Designing a minibinder against glutamyl-tRNA amidotransferase

The target is glutamyl-tRNA amidotransferase from Candidatus Taylorbacteria, possibly a single domain of it.

Target sequence: MLHQTIKNQIKEALRAKDTLRLDALRGLNALCLNELIAMGSSQEFLPDDKVTPLIKRSIKQRKDSIEQFQKGGREDLAQREQSELVILSSFLPAMISLQEVRLIVRERIATLKSNDSFDPKNSGKIIGMLIKELSGKADGNDVKKAVEEIL

Starting binder: SDEELEALIEQTKANSREGLEQIFETMEEHFKFTKKLLERFKKVMRNEVKEFFEIVDDNPDFDVASKLELHEAILDIAEEVLAKADERVAQQ

Predicted starting complex, target first:
């Protein structure tokens, strides 16, 4: 589980005196715990399907900060944000290629057609469903492109 | 050395404070504190204190006296954070 891995790496960062890793992961852990509190969950750890979006949002926020610091001439702050972004990215699997997305989307749509669950007039709903199913593995724009190619 | 042990104790206290305070600060930034969220927050804080106790207890660099000092400091920090959370709810 990603959340447990995050907590284990916080413990390791404390022992190693790795303050950069500790800062990045401590913030992420706080987000995970707050989501558990908001959900009213009795579980100790946040499920991976809820951790992955928090990581992606944190990465996006750091990418935006890097751009702003670079525009302001603050490369020192941009490099710190970049280092934290690398740490956060290590919890995500590598993205699959557009070609692999096309194969998966074709198989998934064929399955929907075989069950009479496919309506091409609802392409946005199909795109949203597939983006959710492929969360963490594929770029949402690649999924949208692959669906639109079939339609 | 005694200087290295004292520095490690103070670093551990600072890291514990930052960890516990950030949970409250992040919650306060994203959610309105209700009485129900406060009770869930307190449960999470107790679990996090237990995790910090384990980190301290498992560190071979600390003798018994140092572990007791750190346990007491962690409890004091948690009480401070919980008091802030109680005040936040009371002010609504």
């Amino acid at each position: 589980m990603l959340h447990q891995t995050i907590k284990n790496q916080i413990k390791e960062a404390l022992r190693a005196k790795d303050t950069l890793r500790l800062d990045a992961l401590r913030g992420l852990n706080a987000l995970c715990l707050n989501e558990l509190i908001a959900m009213g969950s009795s579980q100790e750890f946040l499920p991976d399907d809820k951790v992955t979006p928090l990581i992606k949002r944190s990465i996006k926020q750091r990418k935006d900060s890097i751009e702003q610091f670079q525009k302001g001439g603050r490369e020192d702050l941009a490099q710190r944000e970049q280092s934290e972004l690398v740490i956060l990215s290590s919890f995500l699997p590598a993205m699959i290629s557009l070609q692999e997305v096309r194969l998966i989307v074709r198989e998934r749509i064929a399955t929907l057609k075989s069950n009479d669950s496919f309506d091409p007039k609802n392409s946005g709903k199909i795109i949203g469903m597939l983006i959710k199913e492929l969360s963490g593995k594929a770029d949402g724009n690649d999924v949208k492109k692959a669906v639109e190619e079939i339609l | 050395s005694d200087e290295e042990l004292e520095a490690l104790i103070e670093q551990t206290k600072a890291n514990s404070r930052e960890g516990l305070e950030q949970i409250f600060e992040t919650m306060e930034e994203h959610f309105k504190f209700t009485k129900k969220l406060l009770e869930r927050f307190k449960k999470v804080m107790r679990n996090e204190v237990k995790e910090f106790f384990e980190i301290v207890d498992d560190n071979p660099d600390f003798d018994v006296a140092s572990k007791l000092e750190l346990h007491e400091a962690i409890l004091d920090i948690a009480e401070e954070v919980l008091a802030k959370a109680d005040e936040r709810v009371a002010q609504q």

Every structure and every effect on binding here is computed, not measured.

1. The first mutant puts glutamine in place of the binder's Leu37, alanine in place of Glu51 and lysine in place of Glu54. Leu37 rests against target Ile37, Glu51 forms a salt bridge with target Lys11, and Glu54 grazes that lysine. In simulations, this mutant is predicted to bind less favorably than the parent sequence. Gln37 keeps its contact, but the bridge disappears, as do binder Phe31's packing and Arg40's hydrogen bond. Removing negative charge near a target lysine may contribute.

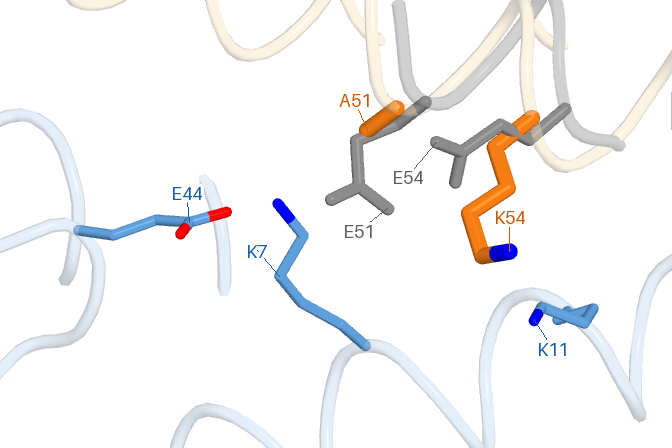
Alanine replaces Glu51 and lysine replaces Glu54 near target Lys7, Lys11 and Glu44, with old side chains gray, new ones orange and target residues blue. Dashes in these pictures mark polar contacts in a single prediction; the description keeps to bonds found in a majority of the models.

2. Next come valine in place of Met27, asparagine in place of Leu37, arginine in place of Lys50 and alanine in place of Val64. Met27 lies against target Asn34 and Ile37, Leu37 meets Ile37 too, and the others have no steady target contact. By the model's reckoning, this is a stronger binder, and it becomes the parent sequence. Val27 keeps only Asn34, while Asn37 just brushes Ile37. Binder Thr26 shifts onto target Ala30 and Leu31, and binder Asn15 gains a backbone hydrogen bond to target Arg26, so the first helix may sit better.

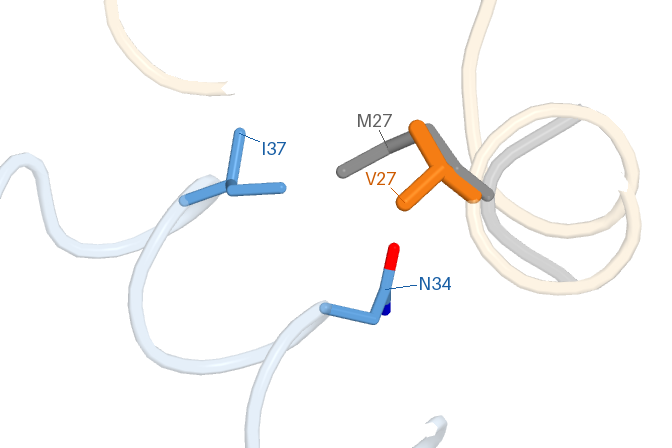
Valine replaces Met27 beside target Asn34 and Ile37.

3. Glycine goes in place of Gln22 and lysine in place of Glu48. Gln22 leans on target Arg26, while Glu48 pairs with target Lys7 and lies against target Leu33. Compared with the parent sequence, the mutant shows a large predicted loss of affinity. The model finds no reliable placement for it. Lys48 would confront a like charge, and glycine could loosen the first helix.

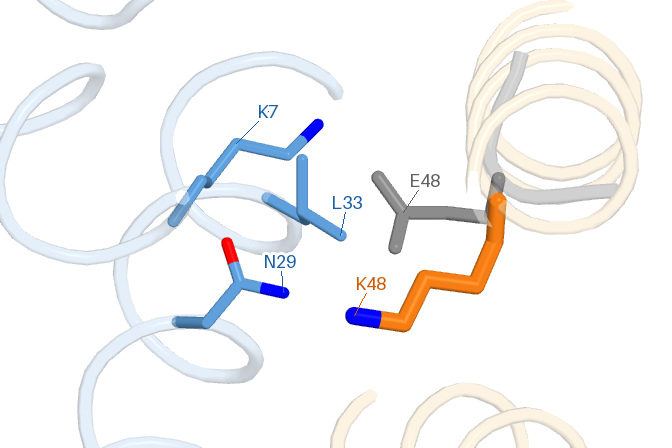
Lysine replaces Glu48 near target Lys7, Asn29 and Leu33, overlaid on the parent's pose.

4. This mutant has leucine in place of Asn15, aspartate in place of Glu18, glutamine in place of Glu48 and histidine in place of Glu54. Asn15 touches target Leu14 and Arg26, and the glutamates form salt bridges with target Arg26, Lys7 and Lys11, respectively. The computed verdict is far worse than for the parent sequence. No dependable complex emerges, plausibly because the acids facing these basic residues are shortened or neutralized together.

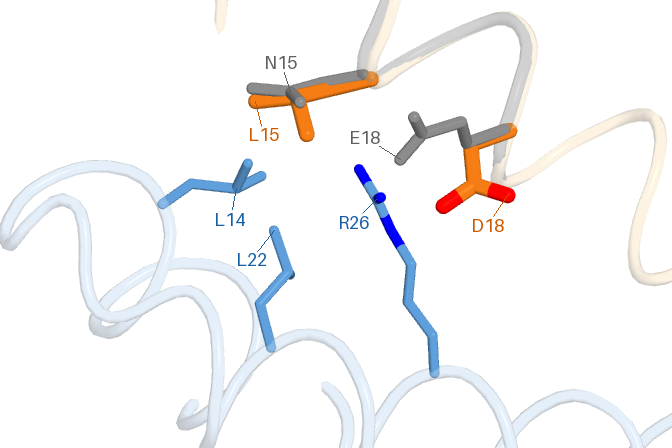
Leucine replaces Asn15 and aspartate replaces Glu18 near target Leu14, Leu22 and Arg26, overlaid on the parent's pose.

5. Here the changes are phenylalanine in place of Arg40 and aspartate in place of Glu48. Arg40 touches target Ile37 and Gly40 and hydrogen-bonds to the Ile37 backbone, while Glu48 meets target Lys7 and Leu33. Were the binder to take on both, the expected result would be a large loss of binding. Its position becomes uncertain. Phenylalanine cannot supply that hydrogen bond, and aspartate, though still negative, may be too short.

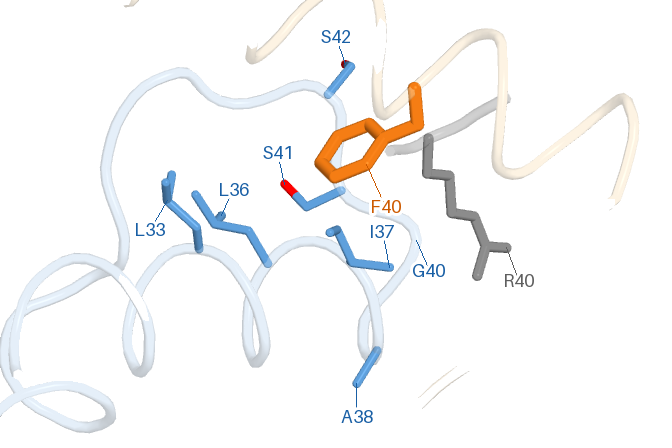
Phenylalanine replaces Arg40 near target Leu33, Leu36, Ile37, Ala38, Gly40, Ser41 and Ser42.

6. Methionine goes in place of Val44, arginine in place of Glu48, phenylalanine in place of Ile55 and methionine in place of Asn59. On the target, Val44 covers Leu33 and Ile37, Glu48 meets Lys7 and Leu33, and Ile55 covers Lys11 and Leu14. Asn59 has no lasting contact. The prediction marks this as a much worse binder, with no trustworthy pose. Charge reversal and extra bulk along the second helix are both possible causes.

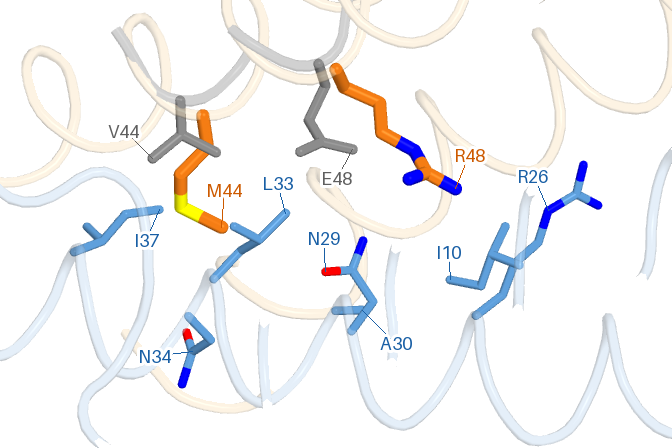
Arginine replaces Glu48 and methionine replaces Val44 near target Arg26, Asn29, Leu33 and Ile37, overlaid on the parent's pose.

7. Now methionine stands in place of Ile23, which packs against target Leu33, and histidine in place of Pro60, a loop residue without a steady target contact. The mutant is predicted to bind far less favorably than the parent sequence and has no convincing placement. The contacts do not explain so large an effect, though methionine might fit poorly or the loop might depend on proline.

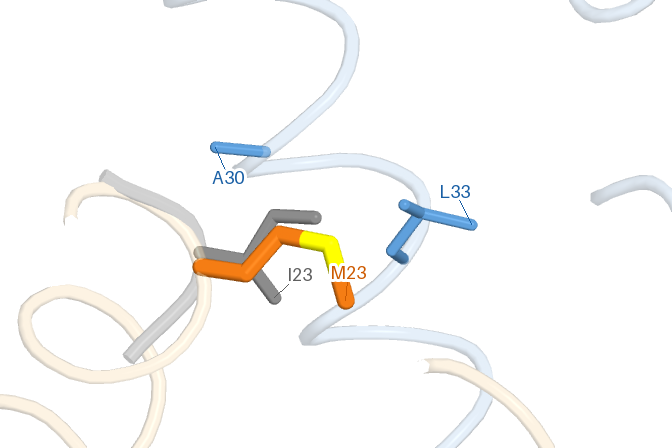
Methionine replaces Ile23 beside target Ala30 and Leu33.

8. This mutant carries lysine in place of Ser16, glutamate in place of Thr26, aspartate in place of Phe31 and lysine in place of Arg40. On the target, Ser16 grazes Arg26, Thr26 meets Ala30 and Leu31, Phe31 covers Ile37 and Ala38, and Arg40 holds Ile37 and Gly40. The model judges it a much weaker binder. Glu26 still packs, Lys40 hydrogen-bonds to the backbone of target Ser41 and Gln43, and Lys16 and Asp31 make little or no contact. Placing acids against an uncharged surface may cost more than the new bonds repay.

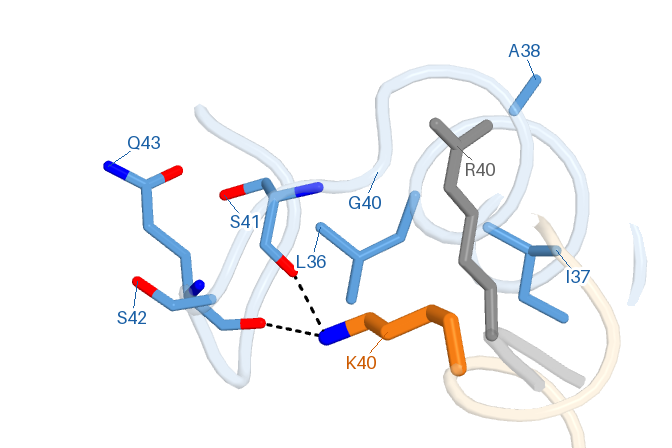
Lysine replaces Arg40 near target Leu36, Ile37, Ala38, Gly40, Ser41, Ser42 and Gln43.

9. Histidine goes in place of both Glu18 and Glu48, glutamine in place of Phe41 and alanine in place of Val44. The glutamates pair with target Arg26 and Lys7, while Phe41 and Val44 both press on target Ile37. Relative to the parent sequence, predicted affinity falls sharply. The binder cannot be placed with confidence, perhaps because it gives up charge pairing and hydrophobic packing at once.

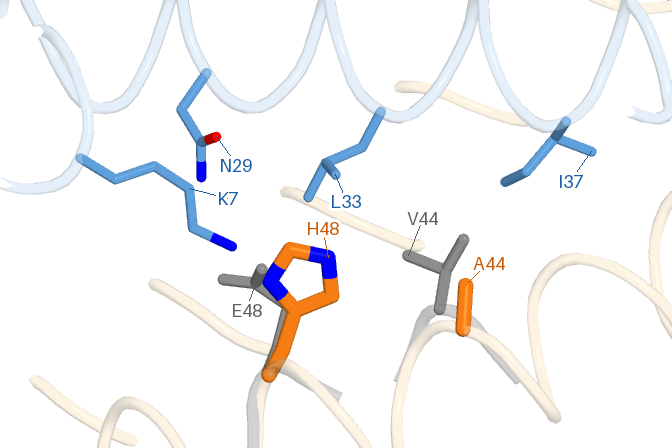
Histidine replaces Glu48 and alanine replaces Val44 near target Lys7, Asn29, Leu33 and Ile37, overlaid on the parent's pose.

10. The next changes are arginine in place of Glu6, which has no steady target contact, and glycine in place of Phe31, the loop residue on target Ile37 and Ala38. The calculation rates this mutant better, and both changes pass into the parent sequence. Arg6 stays clear of the target, Gly31 only skims target Asn34, and binder Asn37 now packs on target Ile37. Several other contacts vanish, so the gain is hard to explain. Glycine may ease the turn between helices in a way mutant 8's aspartate does not.

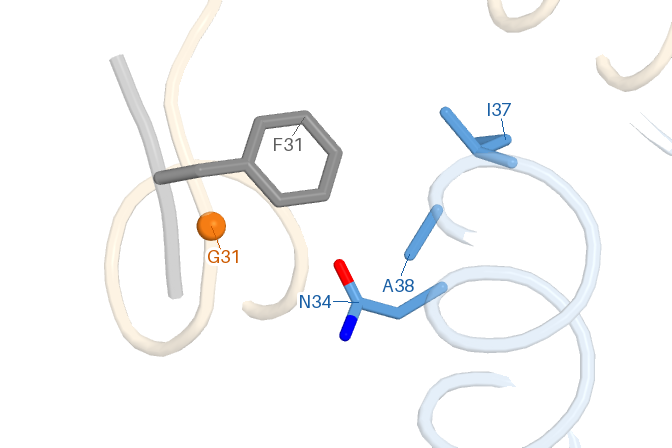
Glycine replaces Phe31 near target Asn34, Ile37 and Ala38.

11. Threonine goes in place of Gln22, which leans on target Arg26, and asparagine in place of Lys43, which grazes target Ser42. Were the binder to adopt these, predicted binding would stay about the same, so the parent sequence is kept. Thr22 preserves the Arg26 contact and binder Glu18 adds packing there, while Asn43 loses touch with the target. Neither original side chain seems essential.

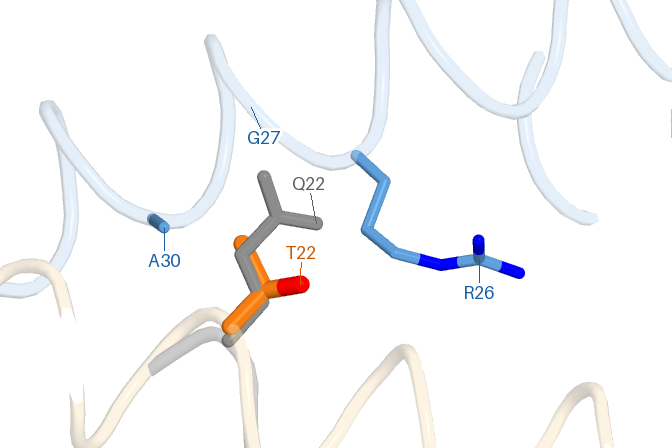
Threonine replaces Gln22 near target Arg26, Gly27 and Ala30.

12. This mutant has serine in place of Thr26, phenylalanine in place of Arg40 and asparagine in place of Arg50. Thr26 meets target Ala30 and Leu31, Arg40 bonds to the target Ile37 backbone, and Arg50 by now pairs with target Glu44. It is predicted to be a worse binder. Ser26 hydrogen-bonds to the Ala30 backbone and Phe40 still packs, but both arginines' polar links are gone, which may explain the decline. A pose survives with Phe40 here, casting suspicion on Asp48 in mutant 5, although the parents differ.

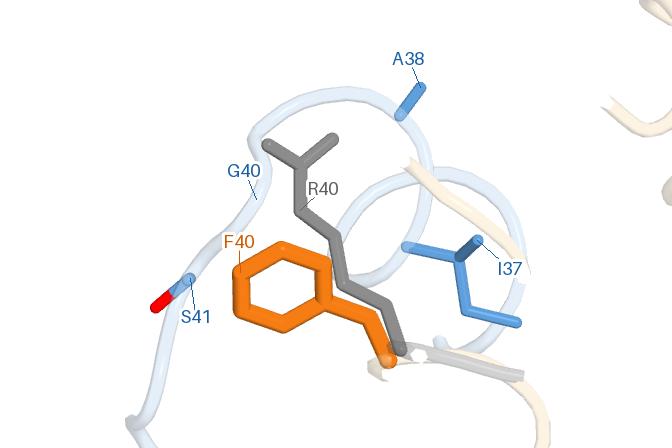
Phenylalanine replaces Arg40 beside target Ile37, Ala38, Gly40 and Ser41.

13. Alanine goes in place of Arg40, the partner of target Ile37 and Gly40, and lysine in place of Glu51, which now pairs with target Lys7 but sits near target Glu44. In the simulated complex, predicted binding is less favorable than with the parent sequence. Lys51 bridges to Glu44 instead, and binder Asp58 pairs with target Lys11, while Ala40 keeps only its packing on Ile37. The missing hydrogen bond or the positive charge near Lys7 could be responsible.

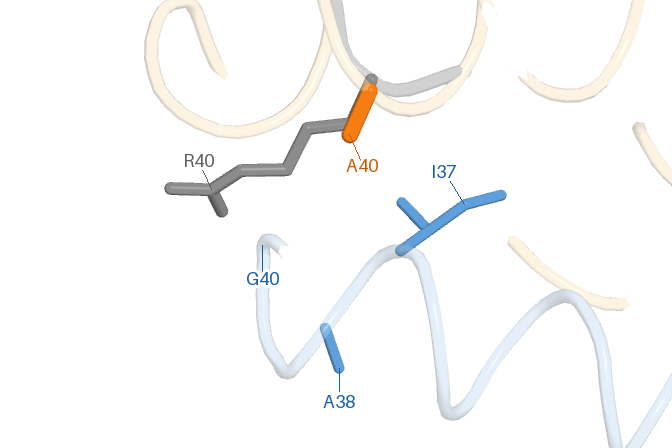
Alanine replaces Arg40 beside target Ile37, Ala38 and Gly40.

14. Here glutamine stands in place of Asn15, lysine in place of Gln22 and asparagine in place of Lys32. Asn15 touches target Leu14, Gln22 touches target Arg26, and Lys32 has no regular partner. The model reckons this a stronger binder, and it becomes the parent sequence. Gln15 keeps Leu14 and hydrogen-bonds to Arg26, Lys22 rests on target Gly27, and Asn32 hydrogen-bonds to target Asn34. Binder Ile23 and His30 also regain packing. Well-placed amides probably help, though no change is tested alone.

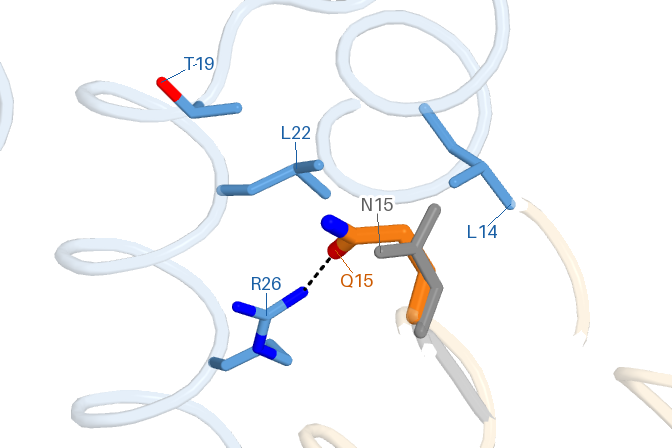
Glutamine replaces Asn15 near target Leu14, Thr19, Leu22 and Arg26.

15. Tyrosine goes in place of Phe41, which packs on target Ile37, and glycine in place of Glu51, between target Lys7 and Glu44. Against the parent sequence, computed affinity is essentially unchanged, and neither change is kept. Tyr41 packs as phenylalanine does. Gly51 loses an attraction and a repulsion together, which may cancel, while binder Glu48 gains a hydrogen bond to target Asn29 and binder Asp58 pairs with target Lys11.

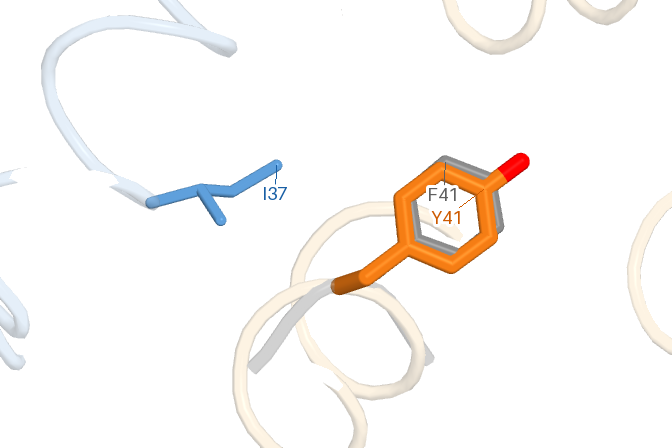
Tyrosine replaces Phe41 beside target Ile37.

The best design is mutant 14, which also carries the changes from mutants 2 and 10. It has a confidently modelled interface and is predicted to bind far better than the starting binder.

Final sequence: SDEELRALIEQTKAQSREGLEKIFETVEEHGNFTKKNLERFKKVMRNEVREFFEIVDDNPDFDAASKLELHEAILDIAEEVLAKADERVAQQ

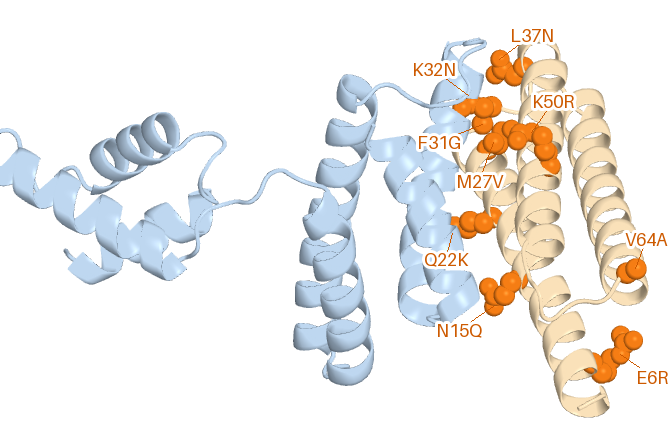
The final complex has the target in pale blue, the binder in pale orange and side chains that differ from the start as orange spheres.

The predictions favor hydrophobic packing against the target's helices, flanked by acids. Binder Ile23, Phe41 and Val44 cover target Leu33 and Ile37, Thr26 lies on target Ala30, Leu31 and Asn34, and Ile55 covers target Lys11 and Leu14. Binder Glu18 and Glu48 pair with target Arg26 and Lys7. Glu48 has the strongest case, since every mutant replacing it loses a reliable pose, though always alongside other changes.

Around this core, the model favors amides at binder positions 15 and 32 for target Arg26 and Asn34, arginine at 40 for the backbone of the nearby target loop, and arginine at 50 for target Glu44. Binder positions 22, 43 and 51 are more forgiving, tyrosine serves at 41, and large hydrophobic side chains appear unnecessary at 27, 31 and 37. The predictions argue against shortening, neutralizing or reversing the acids at 18 and 48, replacing Arg40, enlarging the residues at 23, 44 and 55, or adding acids at 26 and 31, with the caution that each was tried only in combination.